# Nanobody substitutions against a YlxR domain protein

The target is a YlxR domain-containing protein from Pseudonocardiaceae.

Target sequence: MVRRRGSVFTHDGPVRTCIGCRARTSYAELLRVVAVDGTVIPDTRRRLPGRGAWLHPDPQCLRNAEKRRAFPRALRARGALDVEGVREHVERFGKTVAGSPRDRHEARKQVDPS

Starting nanobody, numbered sequentially along the chain: QVQLQESGGGLVQPGGSLRLSCAASGSIRYIFIMGWYRQVPGKERELVATISASGRTKFADSARGRFTISRGNAKNTVYLQMNNLKPEDTAVYYCWSIDYNDEVEKTWGQGTQVTVSS

Modelled complex:
């Protein structure tokens, strides 16, 4: 809904597009990220000012976002971005999306652009 | 529950130098950014300089060329070297961080006074 004026009980909240997999998903399932001084920060409390982007907090979506260079595009940042803080967060608290073991195997080959 | 402790403020003559230090303590897993803001009474806090986890620095125009910022080896300490100080640099200098311990938080220190006067 619209936060559909007439359907207060509609439980579908705002949707956002994950910059990794491009799926439209409830923002409740996504991690907001913000670029500050060349560093991408996992804005877990959603309180950091500035342009944000949204990402499933899982290793595959992070890998896809890095491959597609989605962070600089979505955050309108110039130059290389350090995503290690997001990687640390995803590795600690992220869920592996149900998929093949190969995804973990190939993830080790991606080089962080920073 | 990160805490920031500033030191190194004081009174200095115009043209002089000071080195500010800030140490972060408490339960810290990651510090994304550390740096310094300053505040003159009656005005809003303004950025002076920051340094990110990757070593990238940023300076306000008023500080560029005169100040340098660095992190200590353990990366829980930040230093602001202030050279060629001017009366306009008189302010309370606050250490500031974006840090992480299961959640991302902004943390401010208590401030240290820098006074540039003859």
């Amino acid at each position: 809904m619209v936060r559909r004026r007439g359907s207060v009980f509609t439980h579908d909240g705002p949707v956002r597009t994950c910059i990794g997999c491009r799926a439209r998903t409830s923002y409740a399932e996504l991690l907001r990220v913000v670029a500050v001084d060349g560093t991408v920060i996992p804005d877990t409390r959603r309180r950091l000012p500035g342009r944000g982007a949204w990402l499933h907090p899982d290793p595959q979506c992070l890998r896809n976002a890095e491959k597609r260079r989605a962070f600089p595009r979505a955050l309108r940042a110039r130059g290389a971005l350090d995503v290690e803080g997001v990687r640390e967060h995803v590795e600690r608290f992220g869920k592996t999306v149900a998929g093949s073991p190969r995804d973990r195997h190939e993830a080790r080959k991606q080089v962080d652009p920073s | 529950q990160v805490q920031l402790q500033e030191s190194g403020g004081g009174l200095v003559q115009p043209g002089g130098s000071l080195r500010l230090s800030c140490a972060a303590s408490g339960s810290i897993r990651y510090i994304f950014i550390m740096g310094w803001y300053r505040q003159v009474p009656g005005k809003e806090r303004e950025l002076v300089a920051t340094i990110s986890a990757s070593g990238r620095t940023k300076f306000a125009d008023s500080a560029r060329g005169r100040f340098t910022i660095s992190r200590g080896n353990a990366k829980n300490t930040v230093y602001l070297q202030m050279n060629n100080l001017k009366p306009e640099d008189t302010a309370v200098y606050y250490c500031w961080s974006i840090d992480y311990n299961d959640e991302v938080e902004k943390t401010w220190g208590q401030g240290t006074q820098v006074t540039v006067s003859s």

Every structure and outcome here comes from computation, and none has been measured at the bench.

## 1. Positions 33 and 98

Changing the nanobody's isoleucine 33 to valine and isoleucine 98 to valine gives a mutant that ranks lower than the start. Ile33 in CDR1 rests against the target's Val36, and Ile98 in CDR3 against its Ile41. Each valine is a carbon shorter, which may loosen this hydrophobic fit, but the model cannot place the mutant reliably.

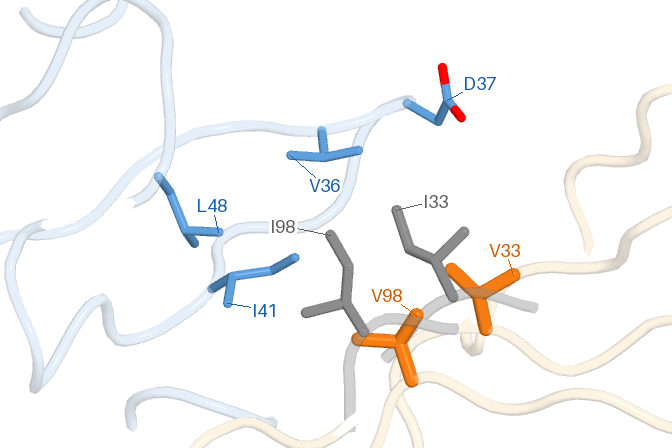
Valines at 33 and 98 near the target's Val36 and Ile41, with old side chains gray, new ones orange and target residues blue. In every panel, a dashed line is a polar contact in that particular model; the description keeps to bonds found in a majority of the models.

## 2. Position 98

Isoleucine 98 to phenylalanine, on its own, also ranks lower. The pose is uncertain, so we cannot tell whether the ring reaches the target's Ile41. With both a smaller and a larger residue faring poorly, I suspect shape matters here as well as hydrophobicity, though the valine was never tried alone.

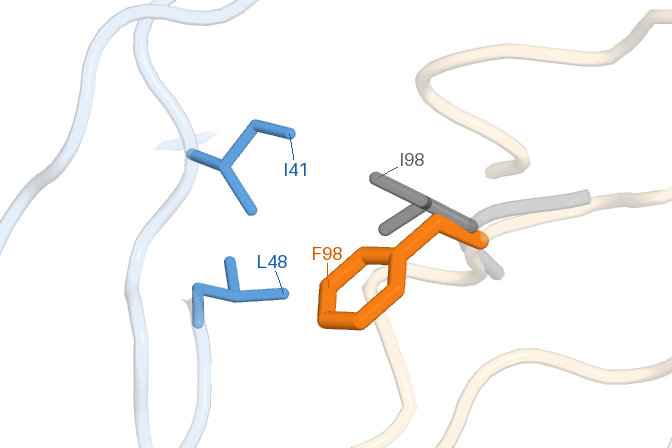
Isoleucine 98 to phenylalanine, overlaid on the earlier pose beside the target's Ile41 and Leu48.

## 3. Position 52

With serine 52 to lysine, the nanobody is far less likely to bind, by the model. This CDR2 serine only grazes the target's Asp37 and Thr39. A lysine might seem a natural partner for the aspartate, yet no dependable pose emerges. Perhaps there is too little room for it.

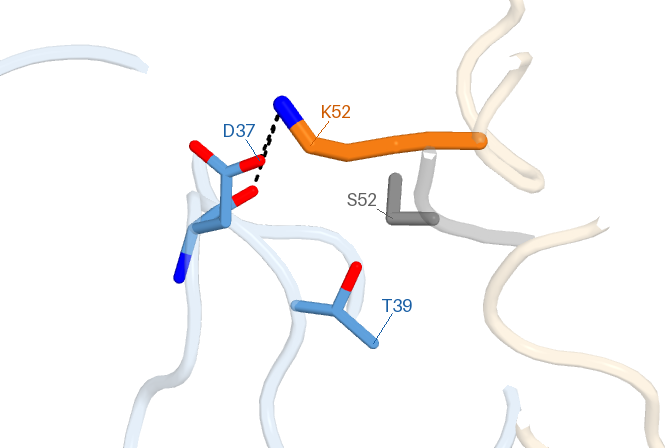
Serine 52 to lysine, with the target's Asp37 and Thr39.

## 4. Positions 32 and 52

Phenylalanine 32 to tyrosine, together with serine 52 to leucine, ranks far lower. Phe32 in CDR1 lies against the target's Ile41, Pro42 and Gly85, and the mutant's contacts are unresolved. Either substitution could be responsible, although leucine, like lysine, adds bulk at 52.

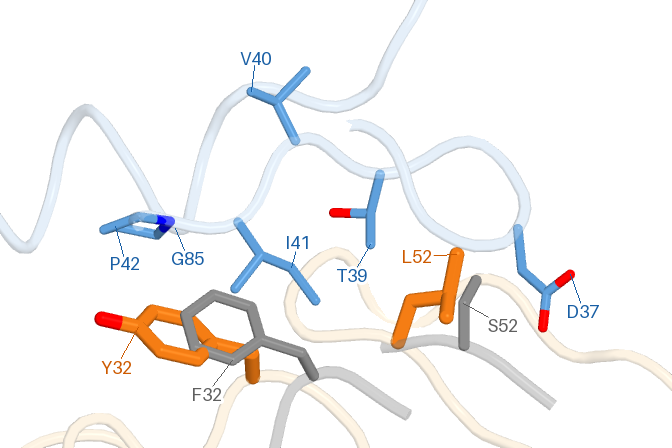
Tyr32 and Leu52 in place of phenylalanine and serine, with the target's Asp37, Thr39, Ile41, Pro42 and Gly85.

## 5. Positions 32 and 103

Pairing phenylalanine 32 to tyrosine with glutamate 103 to glycine ranks higher, and this becomes the running best. Tyr32 keeps the ring's contacts with the target's Ile41, Pro42 and Gly85. In CDR3, Gly103 gives up a salt bridge to the target's Arg45 and merely brushes it and Thr44. Elsewhere, the nanobody's Ile33 reaches Ile41, and its Arg56 hydrogen bonds to the backbone of Ala80.

Glycine may let the loop settle better, but the credit cannot be divided. Tyrosine is evidently acceptable here, which points to Leu52 as the earlier problem.

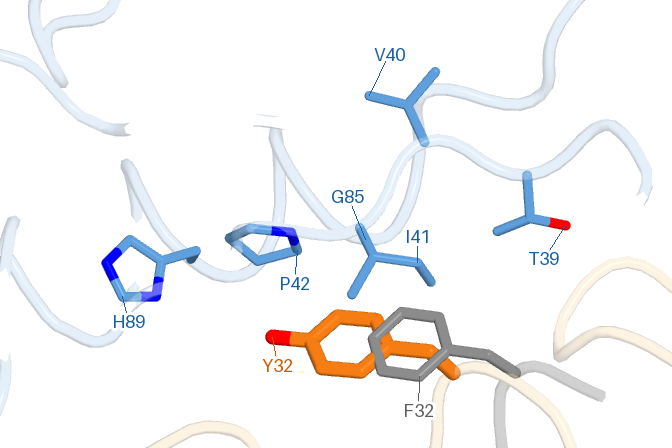
Phenylalanine 32 to tyrosine, with the target's Ile41, Pro42, Gly85 and His89.

## 6. Positions 29 and 102

The mutant carrying arginine 29 to proline and aspartate 102 to alanine ranks far below the running best. Arg29 in CDR1 leans on the target's Phe93, while Asp102 in CDR3 is just within reach of its Arg45. Proline removes a long side chain and constrains the backbone, and alanine removes a charge. Without a trustworthy pose, the cause stays open.

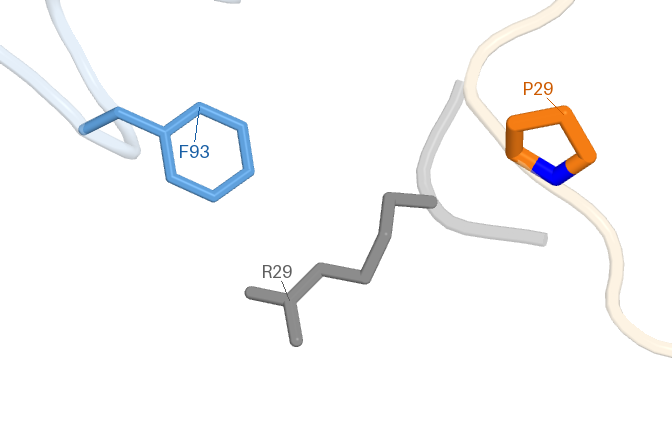
Arginine 29 to proline, beside the target's Phe93.

## 7. Positions 50 and 52

Threonine 50 to serine plus serine 52 to aspartate is much less likely to bind, by the model. In the running best, Thr50 of CDR2 hydrogen bonds to the target's Asp37, and Ser52 sits against Thr39. The mutant has no settled pose. Serine keeps the hydroxyl at 50, so I lean toward blaming Asp52, which is larger than serine and brings negative charge near the target's Asp37 and Asp82.

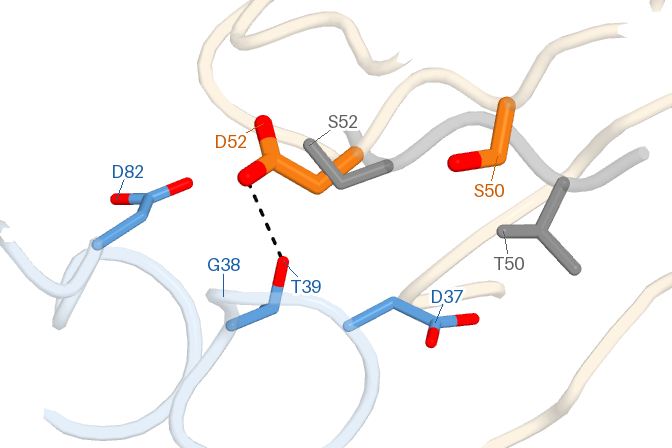
Ser50 and Asp52 in place of threonine and serine, with the target's Asp37, Thr39 and Asp82.

## 8. Positions 52 and 54

A large fall in rank follows serine 52 to asparagine with serine 54 to tyrosine. Ser52 contacts the target's Thr39, and Ser54, also in CDR2, hydrogen bonds to its Asp82. Both replacements can donate hydrogen bonds, but their size may spoil the close approach. The pose is too uncertain to check this.

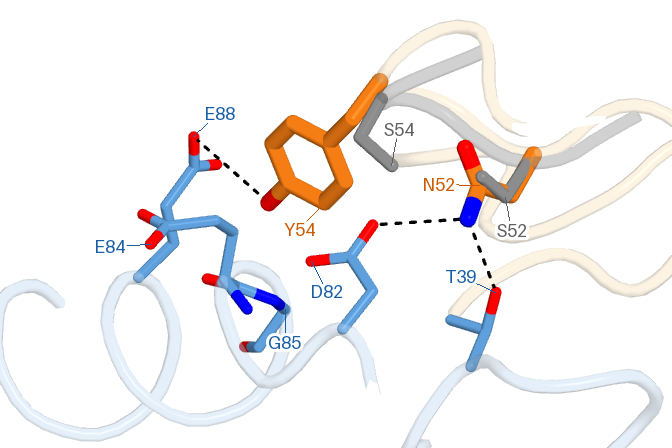
Serines 52 and 54 changed to asparagine and tyrosine, with the target's Thr39, Asp82 and Glu84.

## 9. Positions 29 and 30

Arginine 29 to asparagine and tyrosine 30 to serine together rank much lower. These CDR1 residues cover part of a target helix, Arg29 at Phe93 and Tyr30 at Gly85 and Glu88. Shortening both plausibly removes useful contact surface, though the model offers no firm placement.

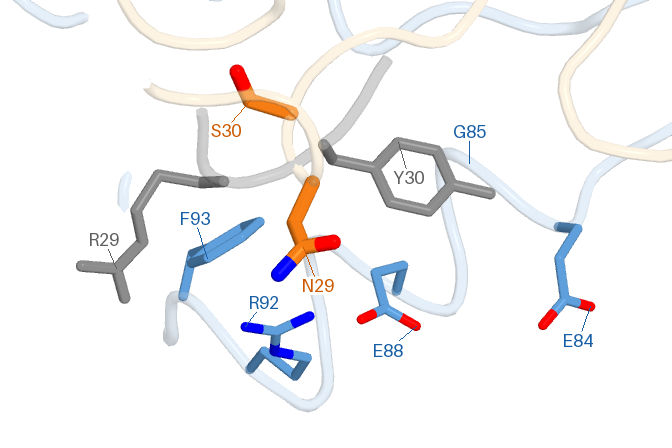
Asn29 and Ser30 replacing arginine and tyrosine, overlaid on the earlier pose near the target's Gly85, Glu88 and Phe93.

## 10. Positions 56 and 106

By the model, arginine 56 to asparagine with lysine 106 to glutamate is more likely to bind, and it takes over as the running best. In CDR2, Arg56 touched the target's Gly38 and hydrogen bonded to the Ala80 backbone, whereas Asn56 hydrogen bonds to Asp82. In CDR3, Glu106 loses the lysine's contact with Leu48 and finds no lasting partner.

Other contacts shift too: the nanobody's Tyr30 meets Phe93, Trp96 meets Val36 and Ile98 meets Ile41, while Ile33 leaves Val36 and Ile41. The new bond to Asp82 is an appealing explanation, but neither substitution is isolated.

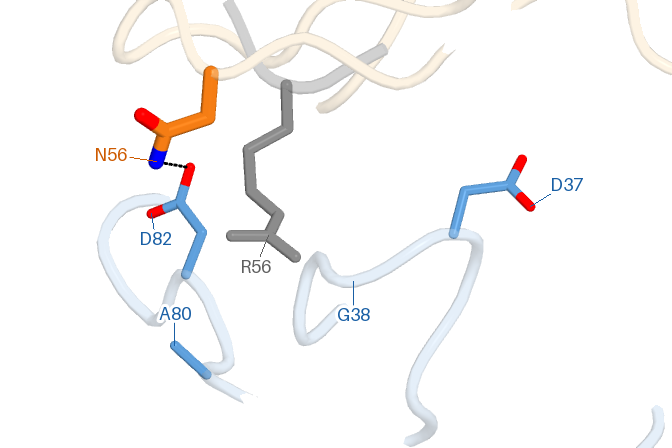
Arginine 56 to asparagine, with the target's Gly38, Ala80 and Asp82.

## 11. Positions 96 and 103

Next come tryptophan 96 to isoleucine and glycine 103 to tyrosine, which rank lower. Ile96 in CDR3 loses the tryptophan's hold on the target's Val36, while Tyr103 settles against Arg45. The nanobody's Ile33 gains Val36, Thr39 and Ile41, but Asp102 loses its salt bridge to Arg45, Tyr30 leaves Phe93, and Val104 no longer rests on Thr44. The gains apparently fail to cover the losses.

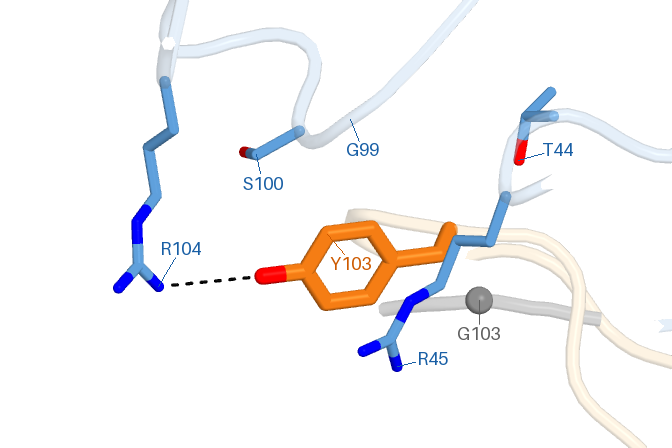
Glycine 103 to tyrosine, with the target's Thr44 and Arg45.

## 12. Positions 30 and 52

Tyrosine 30 to glutamate, combined with serine 52 to arginine, drops far down the ranking. Tyr30 lies against the target's Glu88 and Phe93, and Ser52 now hydrogen bonds to Asp82 as well as touching Thr39. The mutant's placement is unreliable. Glu30 would trade a ring for an acid beside Glu88, and Arg52 again enlarges that small site, so either could hurt.

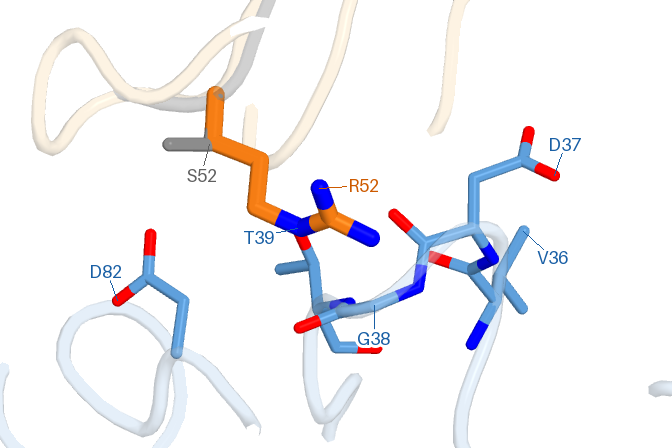
Serine 52 to arginine, overlaid on the earlier pose with the target's Asp37, Thr39 and Asp82.

## 13. Position 104

Valine 104 to asparagine alone leaves the nanobody far less likely to bind, by the model. This CDR3 valine nestles against the target's Pro42 and Thr44 and makes a backbone hydrogen bond to Thr44. No convincing pose remains. Asparagine could in principle make the same backbone bond, so the valine's nonpolar, branched side chain probably matters.

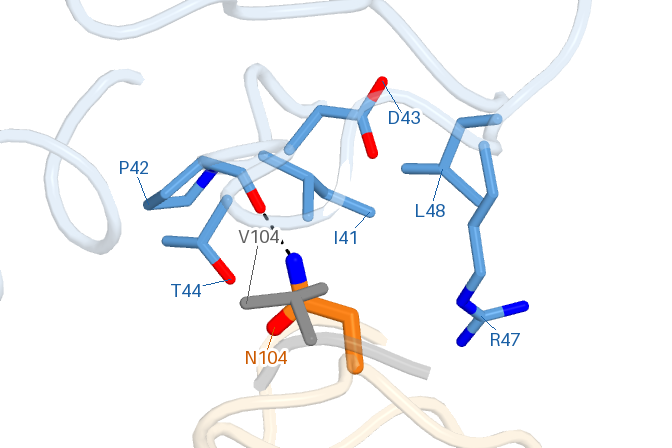
Valine 104 to asparagine, with the target's Pro42 and Thr44.

## 14. Positions 54 and 102

Serine 54 to methionine with aspartate 102 to asparagine ranks far lower. Met54 keeps contact with the target's Glu84 but loses the hydrogen bond to Asp82, and neutral Asn102 only skims Arg45, where the aspartate made a salt bridge. The nanobody's Val104 also eases off Thr44, while Ile33 picks up Val36, Thr39 and Ile41. The lost polar interactions are the likely cost, in unknown shares.

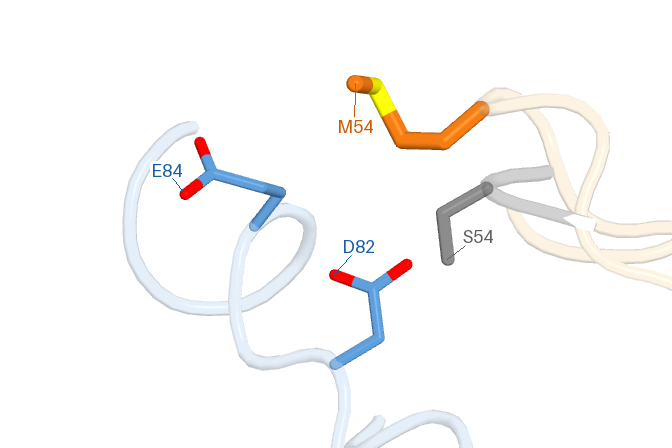
Serine 54 to methionine, with the target's Asp82 and Glu84.

## 15. Position 99

Aspartate 99 to phenylalanine ranks higher and is carried forward as the running best. Neither residue at this CDR3 position has a persistent contact with the target. The one gain is elsewhere, a backbone hydrogen bond between the nanobody's Arg29 and the target's Arg92. The ring may help shape the loops, but the contacts do not explain the result.

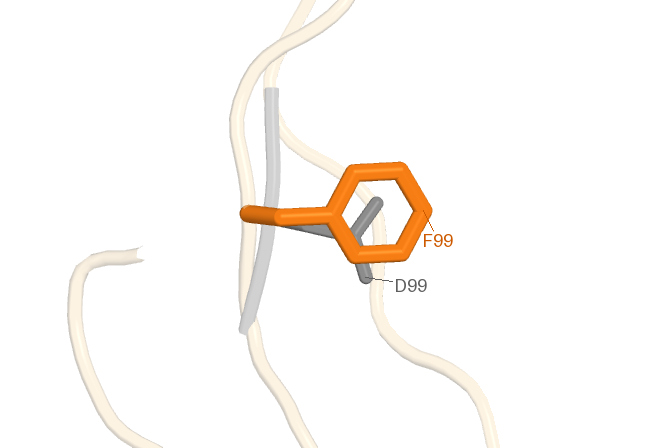
Aspartate 99 to phenylalanine, with no target residue near enough to draw.

## 16. Positions 52 and 103

With serine 52 to glutamate and glycine 103 to phenylalanine, the mutant ranks far lower. The nanobody adopts a different pose. Glu52 gives up the serine's hydrogen bond to the target's Asp82 and lies against Val36 and Asp37, bonding to the Asp37 backbone but bringing like charges together. Phe103 meets Arg92, where the glycine skirted Thr44 and Arg45. Either larger side chain could have upset the original arrangement.

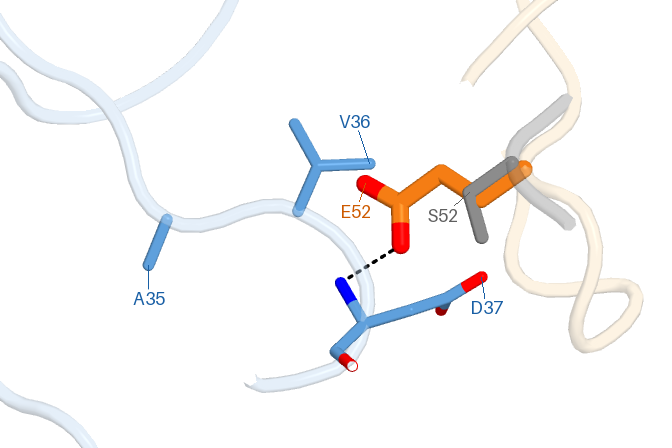
Serine 52 to glutamate, with the old binder overlaid on the new pose near the target's Val36 and Asp37.

## What the predictions favor

The best design overall is mutant 15, which ranks far above the start and has a confidently predicted interface. It carries Tyr32, Asn56, Phe99, Gly103 and Glu106.

Final sequence: QVQLQESGGGLVQPGGSLRLSCAASGSIRYIYIMGWYRQVPGKERELVATISASGNTKFADSARGRFTISRGNAKNTVYLQMNNLKPEDTAVYYCWSIFYNDGVEETWGQGTQVTVSS

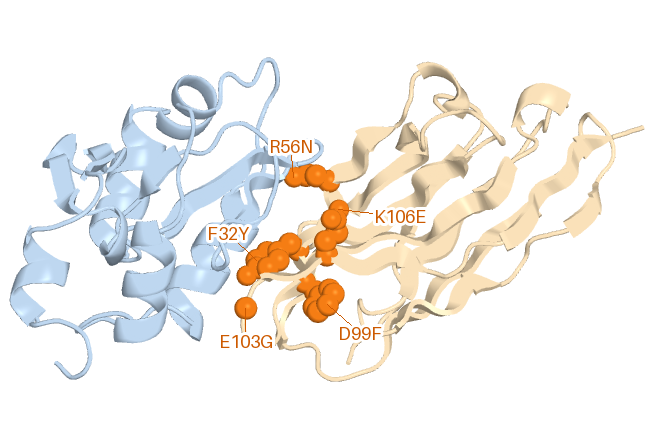
The whole final complex, with the target pale blue, the nanobody pale orange and side chains that differ from the start as orange spheres.

The predictions favor compact hydrogen bond donors in CDR2, where Ser52, Ser54 and Asn56 converge on the target's Asp82. Nearby, the nanobody's Thr50 and Lys58 contact Asp37, and framework Tyr37 hydrogen bonds to it.

The target's nonpolar surfaces favor well-fitted hydrophobic and aromatic partners. The nanobody's Trp96 and Ile98 cover Val36, Tyr32 covers Ile41, Pro42 and Gly85, and Val104 meets Pro42 while its backbone bonds to Thr44. Arg29, Tyr30 and Tyr100 gather around the target's Phe93. The target's Arg45 takes an acidic partner, Glu105, while glycine suffices at 103. Phenylalanine is preferred to aspartate at 99, apparently indirectly.

The clearest thing to avoid is enlarging Ser52, since every mutant that does so ranks far lower, whatever the charge. Asparagine at 104 and phenylalanine at 98 are each disfavored alone. On weaker evidence from paired substitutions, the predictions also discourage shortening 29, 30 or 96, adding bulk at 54 or 103, and removing the charge at 102.